# Designing a minibinder for a MarR family regulator

The target was a MarR family transcriptional regulator from Acidobacteriota.

Target sequence: MSAPVEVLSRLLWLRDTAALPDRALADQLGLEPTALAALVRSHPERFHESLVFPLTAEERQKIPDAPVLAFTEAGAALLTGLLPEKEPALLGLLPAFAEARHVLTSQAELSARLAALEQKLEMVISALQGEAEEDAHPEHRIGFVAEDLPKGLKAKQRIAGKG

Starting minibinder sequence: QFWLDFVYFATKLEKLPDASKSAKDAAYELVEAATLEQRGGVSSKDIENALKMLEREIEKVKDNEEISKILKAAYDIAYKFFERIKASQ

The predicted pose of the binder on its target:
Amino acid sequence: MSAPVEVLSRLLWLRDTAALPDRALADQLGLEPTALAALVRSHPERFHESLVFPLTAEERQKIPDAPVLAFTEAGAALLTGLLPEKEPALLGLLPAFAEARHVLTSQAELSARLAALEQKLEMVISALQGEAEEDAHPEHRIGFVAEDLPKGLKAKQRIAGKG
Amino acid sequence: QFWLDFVYFATKLEKLPDASKSAKDAAYELVEAATLEQRGGVSSKDIENALKMLEREIEKVKDNEEISKILKAAYDIAYKFFERIKASQ
Repeated sequence: MSAPVEVLSRLLWLRDTAALPDRALADQLGLEPTALAALVRSHPERFHESLVFPLTAEERQKIPDAPVLAFTEAGAALLTGLLPEKEPALLGLLPAFAEARHVLTSQAELSARLAALEQKLEMVISALQGEAEEDAHPEHRIGFVAEDLPKGLKAKQRIAGKG
Repeated sequence: QFWLDFVYFATKLEKLPDASKSAKDAAYELVEAATLEQRGGVSSKDIENALKMLEREIEKVKDNEEISKILKAAYDIAYKFFERIKASQ
């Protein structure tokens, strides 16, 4: 498995961004998570919360084996840059983050398209119901009532998009 | 920077399987309090509660020198943080 694919498989979606767990970054750098925490601790003016952040209690509950720190792309790149011998690790890190952004953008687009399709389907269903009611006019075939609508179609409207 | 100190201690505790959940939770409470302090929203009571949790955990692990050292160091830093917040309030 290539380094970009391995890193991508370990990325988390947190704070509306892709973030790399401290254990995953440490593995890529051949370090321990405590060494990463020590590096961040020794450079407080460089590591703002937009680059690296601790998980909240809520976030930790949702993630098995939750990390202490999560690194954005910029935070991971900055930390790797502090270690000149580890610069080659960027070849795995940066493409993984780029792919994560692409995947997330594609999921948002799919979600929007599903919502638009659901809206169009509702319009078609409404039009078909109107035509059925109009067809009942020429003959006394007034056995069809609105409550006989296929409830499966309404339930299928609630199929969650990814998001 | 207090939140960085607490993150360091939390990271060390996470690597130790004998560290109790309560000890780890106390470290995370301090991380959250210190992070929130940068925005002016922390009370000395929250830190005092974390100090009490650490104190109880230190008593429980007297025989484990490695964990005891980490918890005592975290306690000392947390106490300095507590005094800073009290002085600012």

Every structure and every effect on binding described here was predicted by computer, and none was measured.

## Charged edges and the patches at target Thr34 and Val68

The first step made R39Y in helix 2 of the binder, where Arg39 had formed a salt bridge with target Glu49. The predicted effect was negative, and the starting sequence remained the working design. The variant could not be placed reliably on the target, so its contacts were unknown. Tyrosine has no positive charge, which made loss of the salt bridge a plausible cause.

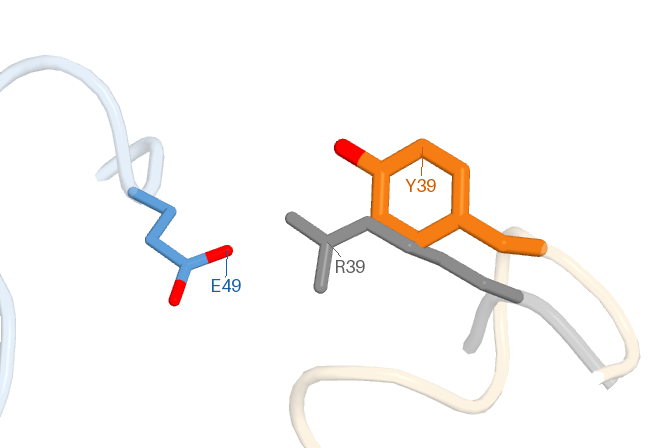
R39Y beside target Glu49, with the old side chain in gray, the new one in orange and the target residue in blue. Only one of the repeated predictions is pictured each time, with dashes for its possible hydrogen bonds; the description keeps to bonds found in a majority of the models.

The next step combined T11S and K15E in helix 1. Thr11 had rested against target Pro33, Thr34 and Ala37, while Lys15 had paired with target Glu32. This variant was predicted to bind far better and became the working design. Both new residues touched target Thr34 and hydrogen-bonded to it, Ser11 to its backbone. These bonds may have outweighed the repulsion between binder Glu15 and target Glu32, although neither mutation could be credited alone.

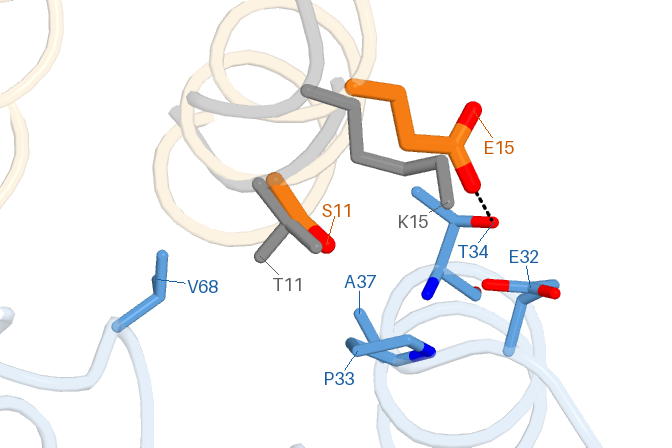
T11S and K15E with target Glu32, Pro33, Thr34, Ala37 and Val68.

Y28L replaced a helix 2 tyrosine that lay against target Arg60 and Val68. Predicted binding hardly moved, and Tyr28 was retained. Leucine reached the same target residues, suggesting that a nonaromatic side chain could cover this surface about as well as the ring.

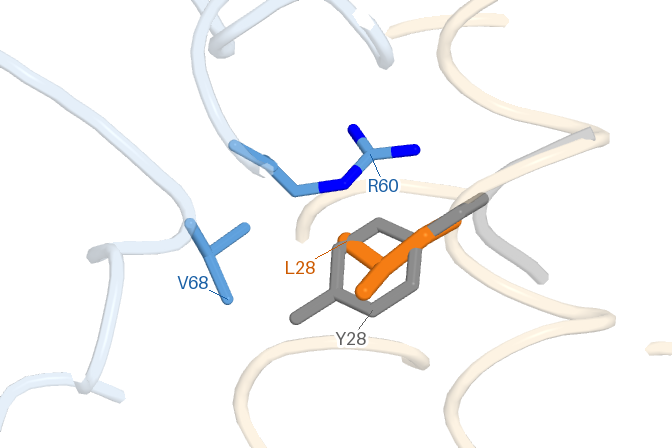
Y28L next to target Arg60 and Val68.

In helix 1, A10V enlarged an alanine that only grazed target Val68. The predicted effect was neutral, so the mutation was not kept. Val10 made fuller contact with target Val68, but binder Tyr28 lost its own contact there. One interaction had apparently been traded for another.

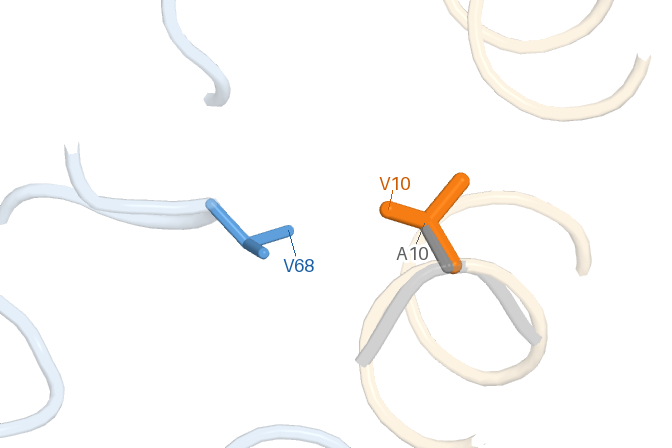
A10V near target Val68.

S11A and Q38M came together. Ser11 had bonded to the backbone of target Thr34, and Gln38 in helix 2 had just brushed target Glu49. The pair was predicted to bind far worse and was discarded. Ala11 still touched target Thr34, and Met38 settled against target Glu49. Alanine has no hydroxyl to supply the hydrogen bond, which may explain the decline, though the methionine could also have contributed.

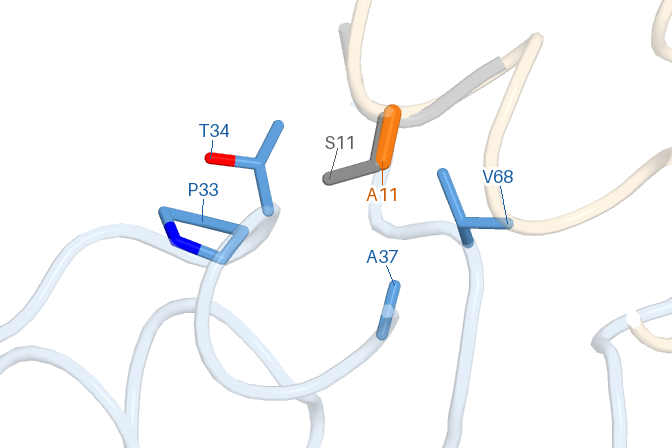
S11A among target Pro33, Thr34, Ala37 and Val68.

## Around target Arg41

The following step paired D5K with F9M in helix 1. Asp5 had formed a salt bridge with target Arg41, which Phe9 scarcely reached. The predicted effect was strongly negative, and the working design stood. No dependable arrangement of the complex emerged. Swapping an acid for a lysine beside an arginine probably turned attraction into repulsion, but the part played by F9M was not separated.

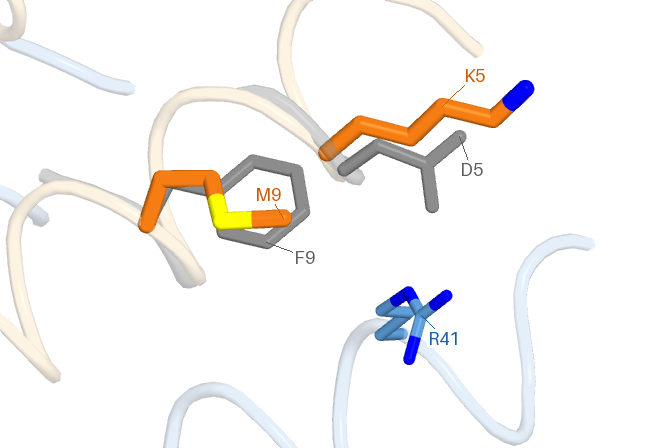
D5K and F9M with target Arg41.

I77L altered a helix 4 residue that had only marginal contact with target Arg41. The variant was predicted to bind worse and was set aside. Leu77 had no consistent contact with the target, so the interface offered little explanation. The differently branched side chain may have disturbed packing within the binder.

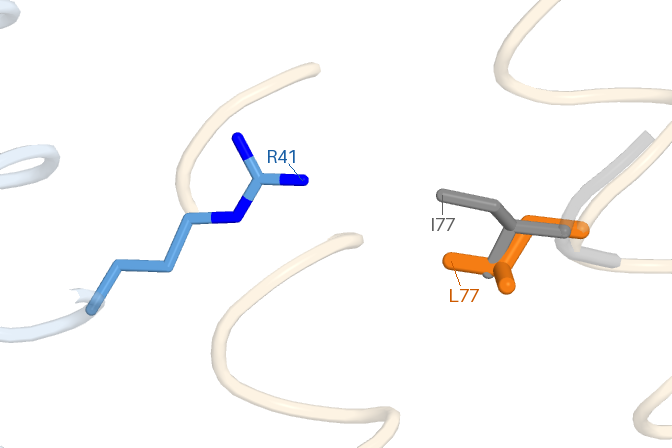
I77L in relation to target Arg41.

## Helix 1 and helix 2 along the target surface

S11F and Q38H put rings in place of the serine bonded to target Thr34 and the glutamine at the fringe of target Glu49. Binding was predicted to be much worse, and neither was kept. His38 found no lasting partner, while Phe11 spread across target Asp22, Pro33, Ala37, Val68 and Leu69, and binder Tyr8 gained contact with target Thr34. The broader contact may have reflected crowding by a side chain that could no longer hydrogen-bond, although Q38H might have shared the blame.

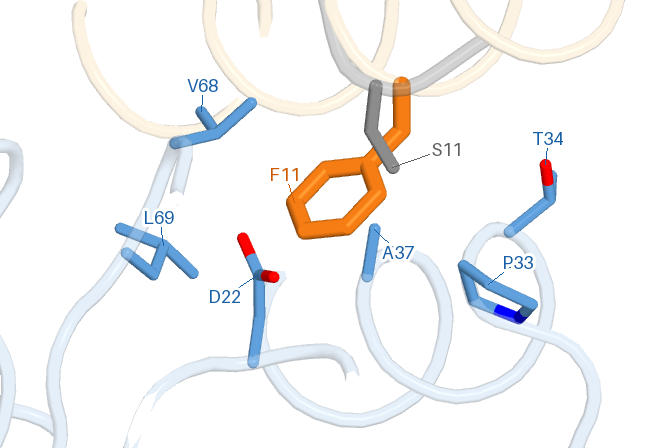
S11F surrounded by target Asp22, Pro33, Thr34, Ala37, Val68 and Leu69.

Another step introduced D5W and E32W. Binder Asp5 had paired with target Arg41, and the binder's own Glu32, in helix 2, had lightly touched target Ala57. A large negative effect was predicted, leaving the working design unchanged. The variant's position on the target was too uncertain to assign contacts. As with D5K, losing the acid was a likely cost, but again a second mutation clouded the inference.

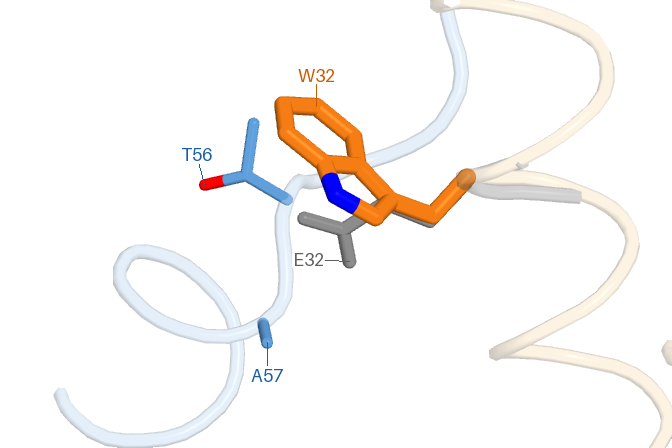
E32W near target Thr56 and Ala57, with the variant overlaid on the working design's pose.

S11Q, made alone, lengthened the polar residue that bonded to the backbone of target Thr34. It was predicted to bind far worse, and Ser11 stayed. Gln11 hydrogen-bonded instead to target Asp22 and the backbone of target Pro33, and lay against target Pro33, Thr34 and Val68. Meanwhile binder Leu4 lost target Pro44, and binder Tyr8 lost target Ala37 and Ala38. The longer side chain seemed to have shifted helix 1, gaining local bonds at the expense of packing farther along.

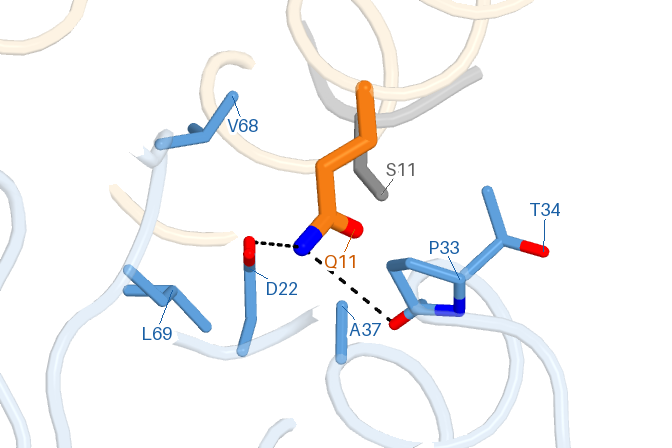
S11Q with target Asp22, Pro33, Thr34, Ala37, Val68 and Leu69.

## The surface from target Val40 to Pro54

T35M changed a helix 2 threonine that made only glancing contact with target Pro54. The predicted effect was positive, and the mutation joined T11S and K15E in the working design. Met35 lay against both Pro54 and Glu49 of the target. Its long, flexible, nonpolar side chain probably covered surface that threonine was too short to reach, with the proline ring offering a suitable hydrophobic partner.

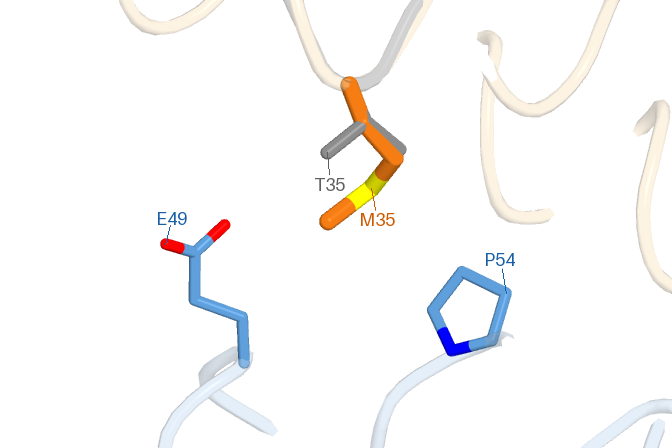
T35M beside target Glu49 and Pro54.

L4W enlarged a helix 1 leucine nestled among target Val40, Arg41 and Pro44. This variant was predicted to bind worse than the new working design and was dropped. Trp4 preserved those contacts and also reached target Phe47 and Val52, so lost contacts did not explain the result. The rigid indole may have fitted the site less comfortably than leucine.

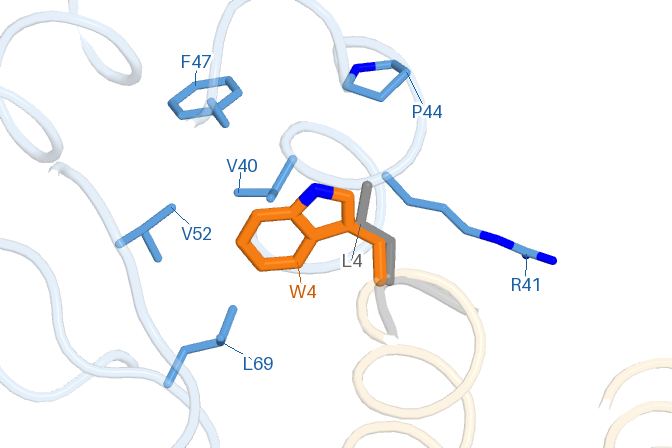
L4W among target Val40, Arg41, Pro44, Phe47, Val52 and Leu69.

L4W was then combined with E32D, which shortened the binder glutamate that skimmed target Ala57. The predicted effect was negative, and neither was carried forward. Trp4 touched target Val52 and Pro54 as well as leucine's former partners, and binder Asp32 formed a salt bridge with target Arg60. Binder Trp3 gained contact with target Glu49, and binder Met35 exchanged that partner for target Thr56. However, binder Tyr28 lost its hydrogen bond to target Arg60, and binder Arg39 its salt bridge to target Glu49. Since L4W alone had also been unfavorable, the tryptophan was the likelier cause.

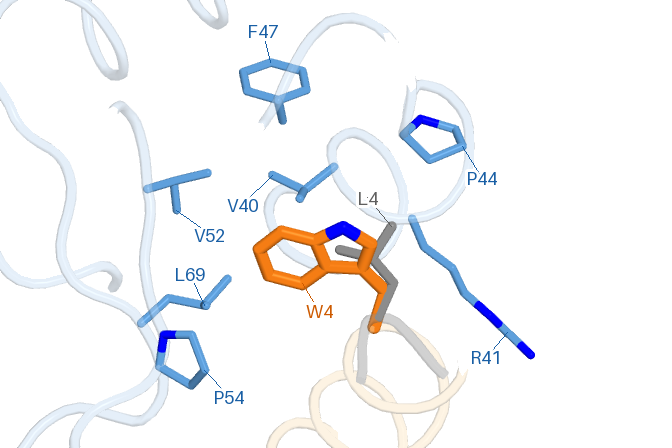
L4W, from the variant also carrying E32D, with target Val40, Arg41, Pro44, Phe47, Val52, Pro54 and Leu69.

## The middle of helix 1

S11T restored the original threonine in place of the serine bonded to target Thr34, while K12L replaced a lysine resting on that same target residue. Predicted binding was essentially unchanged, and the working design was retained. Thr11 contacted target Pro33, Thr34 and Ala37, and Leu12 stayed against target Thr34. Binder Glu15 picked up contact with target Pro33, but the hydrogen bonds from positions 11 and 15 to target Thr34 were gone. Added packing may have compensated, which cautioned against treating either bond as essential.

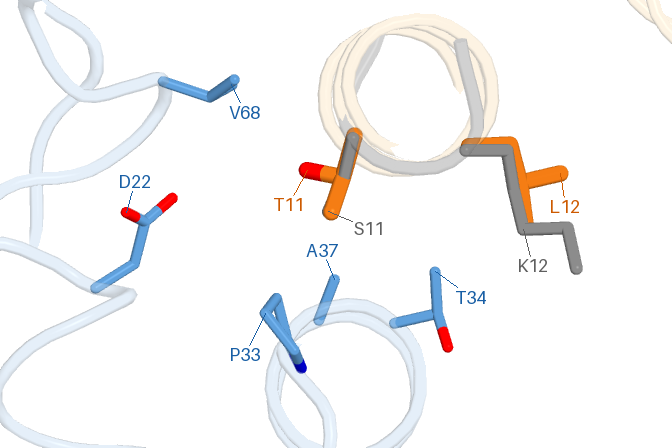
S11T and K12L with target Asp22, Pro33, Thr34, Ala37 and Val68.

F9Y added a hydroxyl to a phenylalanine that had no persistent contact with the target in the working design. The variant was predicted to bind about equally well and was not adopted. Tyr9 only just reached target Arg41, so this position probably lay too far toward the rim for the hydroxyl to matter.

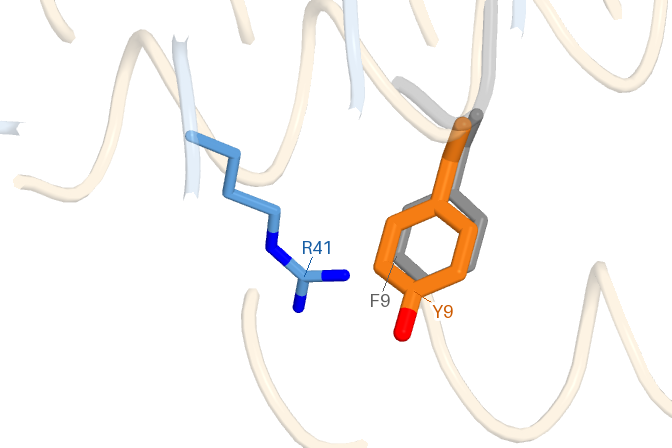
F9Y near target Arg41.

## What this target wants from a binder

The best design carried T11S, K15E and T35M. It was predicted to bind far better than the starting design, and its interface was modelled with confidence.

Final sequence: QFWLDFVYFASKLEELPDASKSAKDAAYELVEAAMLEQRGGVSSKDIENALKMLEREIEKVKDNEEISKILKAAYDIAYKFFERIKASQ

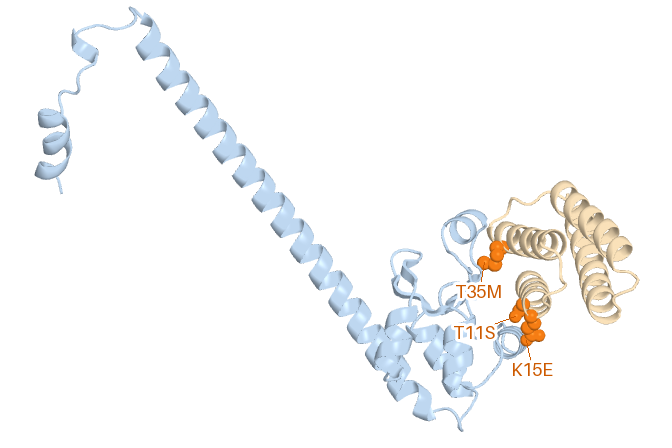
The final complex, with the target in pale blue, the binder in pale orange and the side chains from T11S, K15E and T35M as orange spheres.

The predictions favored a largely nonpolar contact surface on helices 1 and 2. Binder Trp3, Val7, Val31 and Met35 gathered around target Pro54, with methionine preferred to threonine at position 35. A medium-sized leucine at position 4 suited target Val40, Arg41 and Pro44, and binder Tyr8 covered target Ala37, Ala38 and Arg41.

Around this surface, the favored design matched charges: binder Asp5 with target Arg41, binder Glu14 with target Arg60, and binder Arg39 with target Glu49. Near target Thr34, the predictions favored a small hydroxyl-bearing residue at position 11 together with glutamate at 15. Position 28 accepted tyrosine or leucine, and modest changes at 9 and 10 made little difference.

The predictions argued against long or bulky residues at position 11, tryptophan at 4, tyrosine at 39 and leucine at 77. Removing the acid at 5 or the hydroxyl at 11 also looked costly, though these changes were seen only alongside other mutations. A side chain that touched more of the target did not reliably improve predicted binding.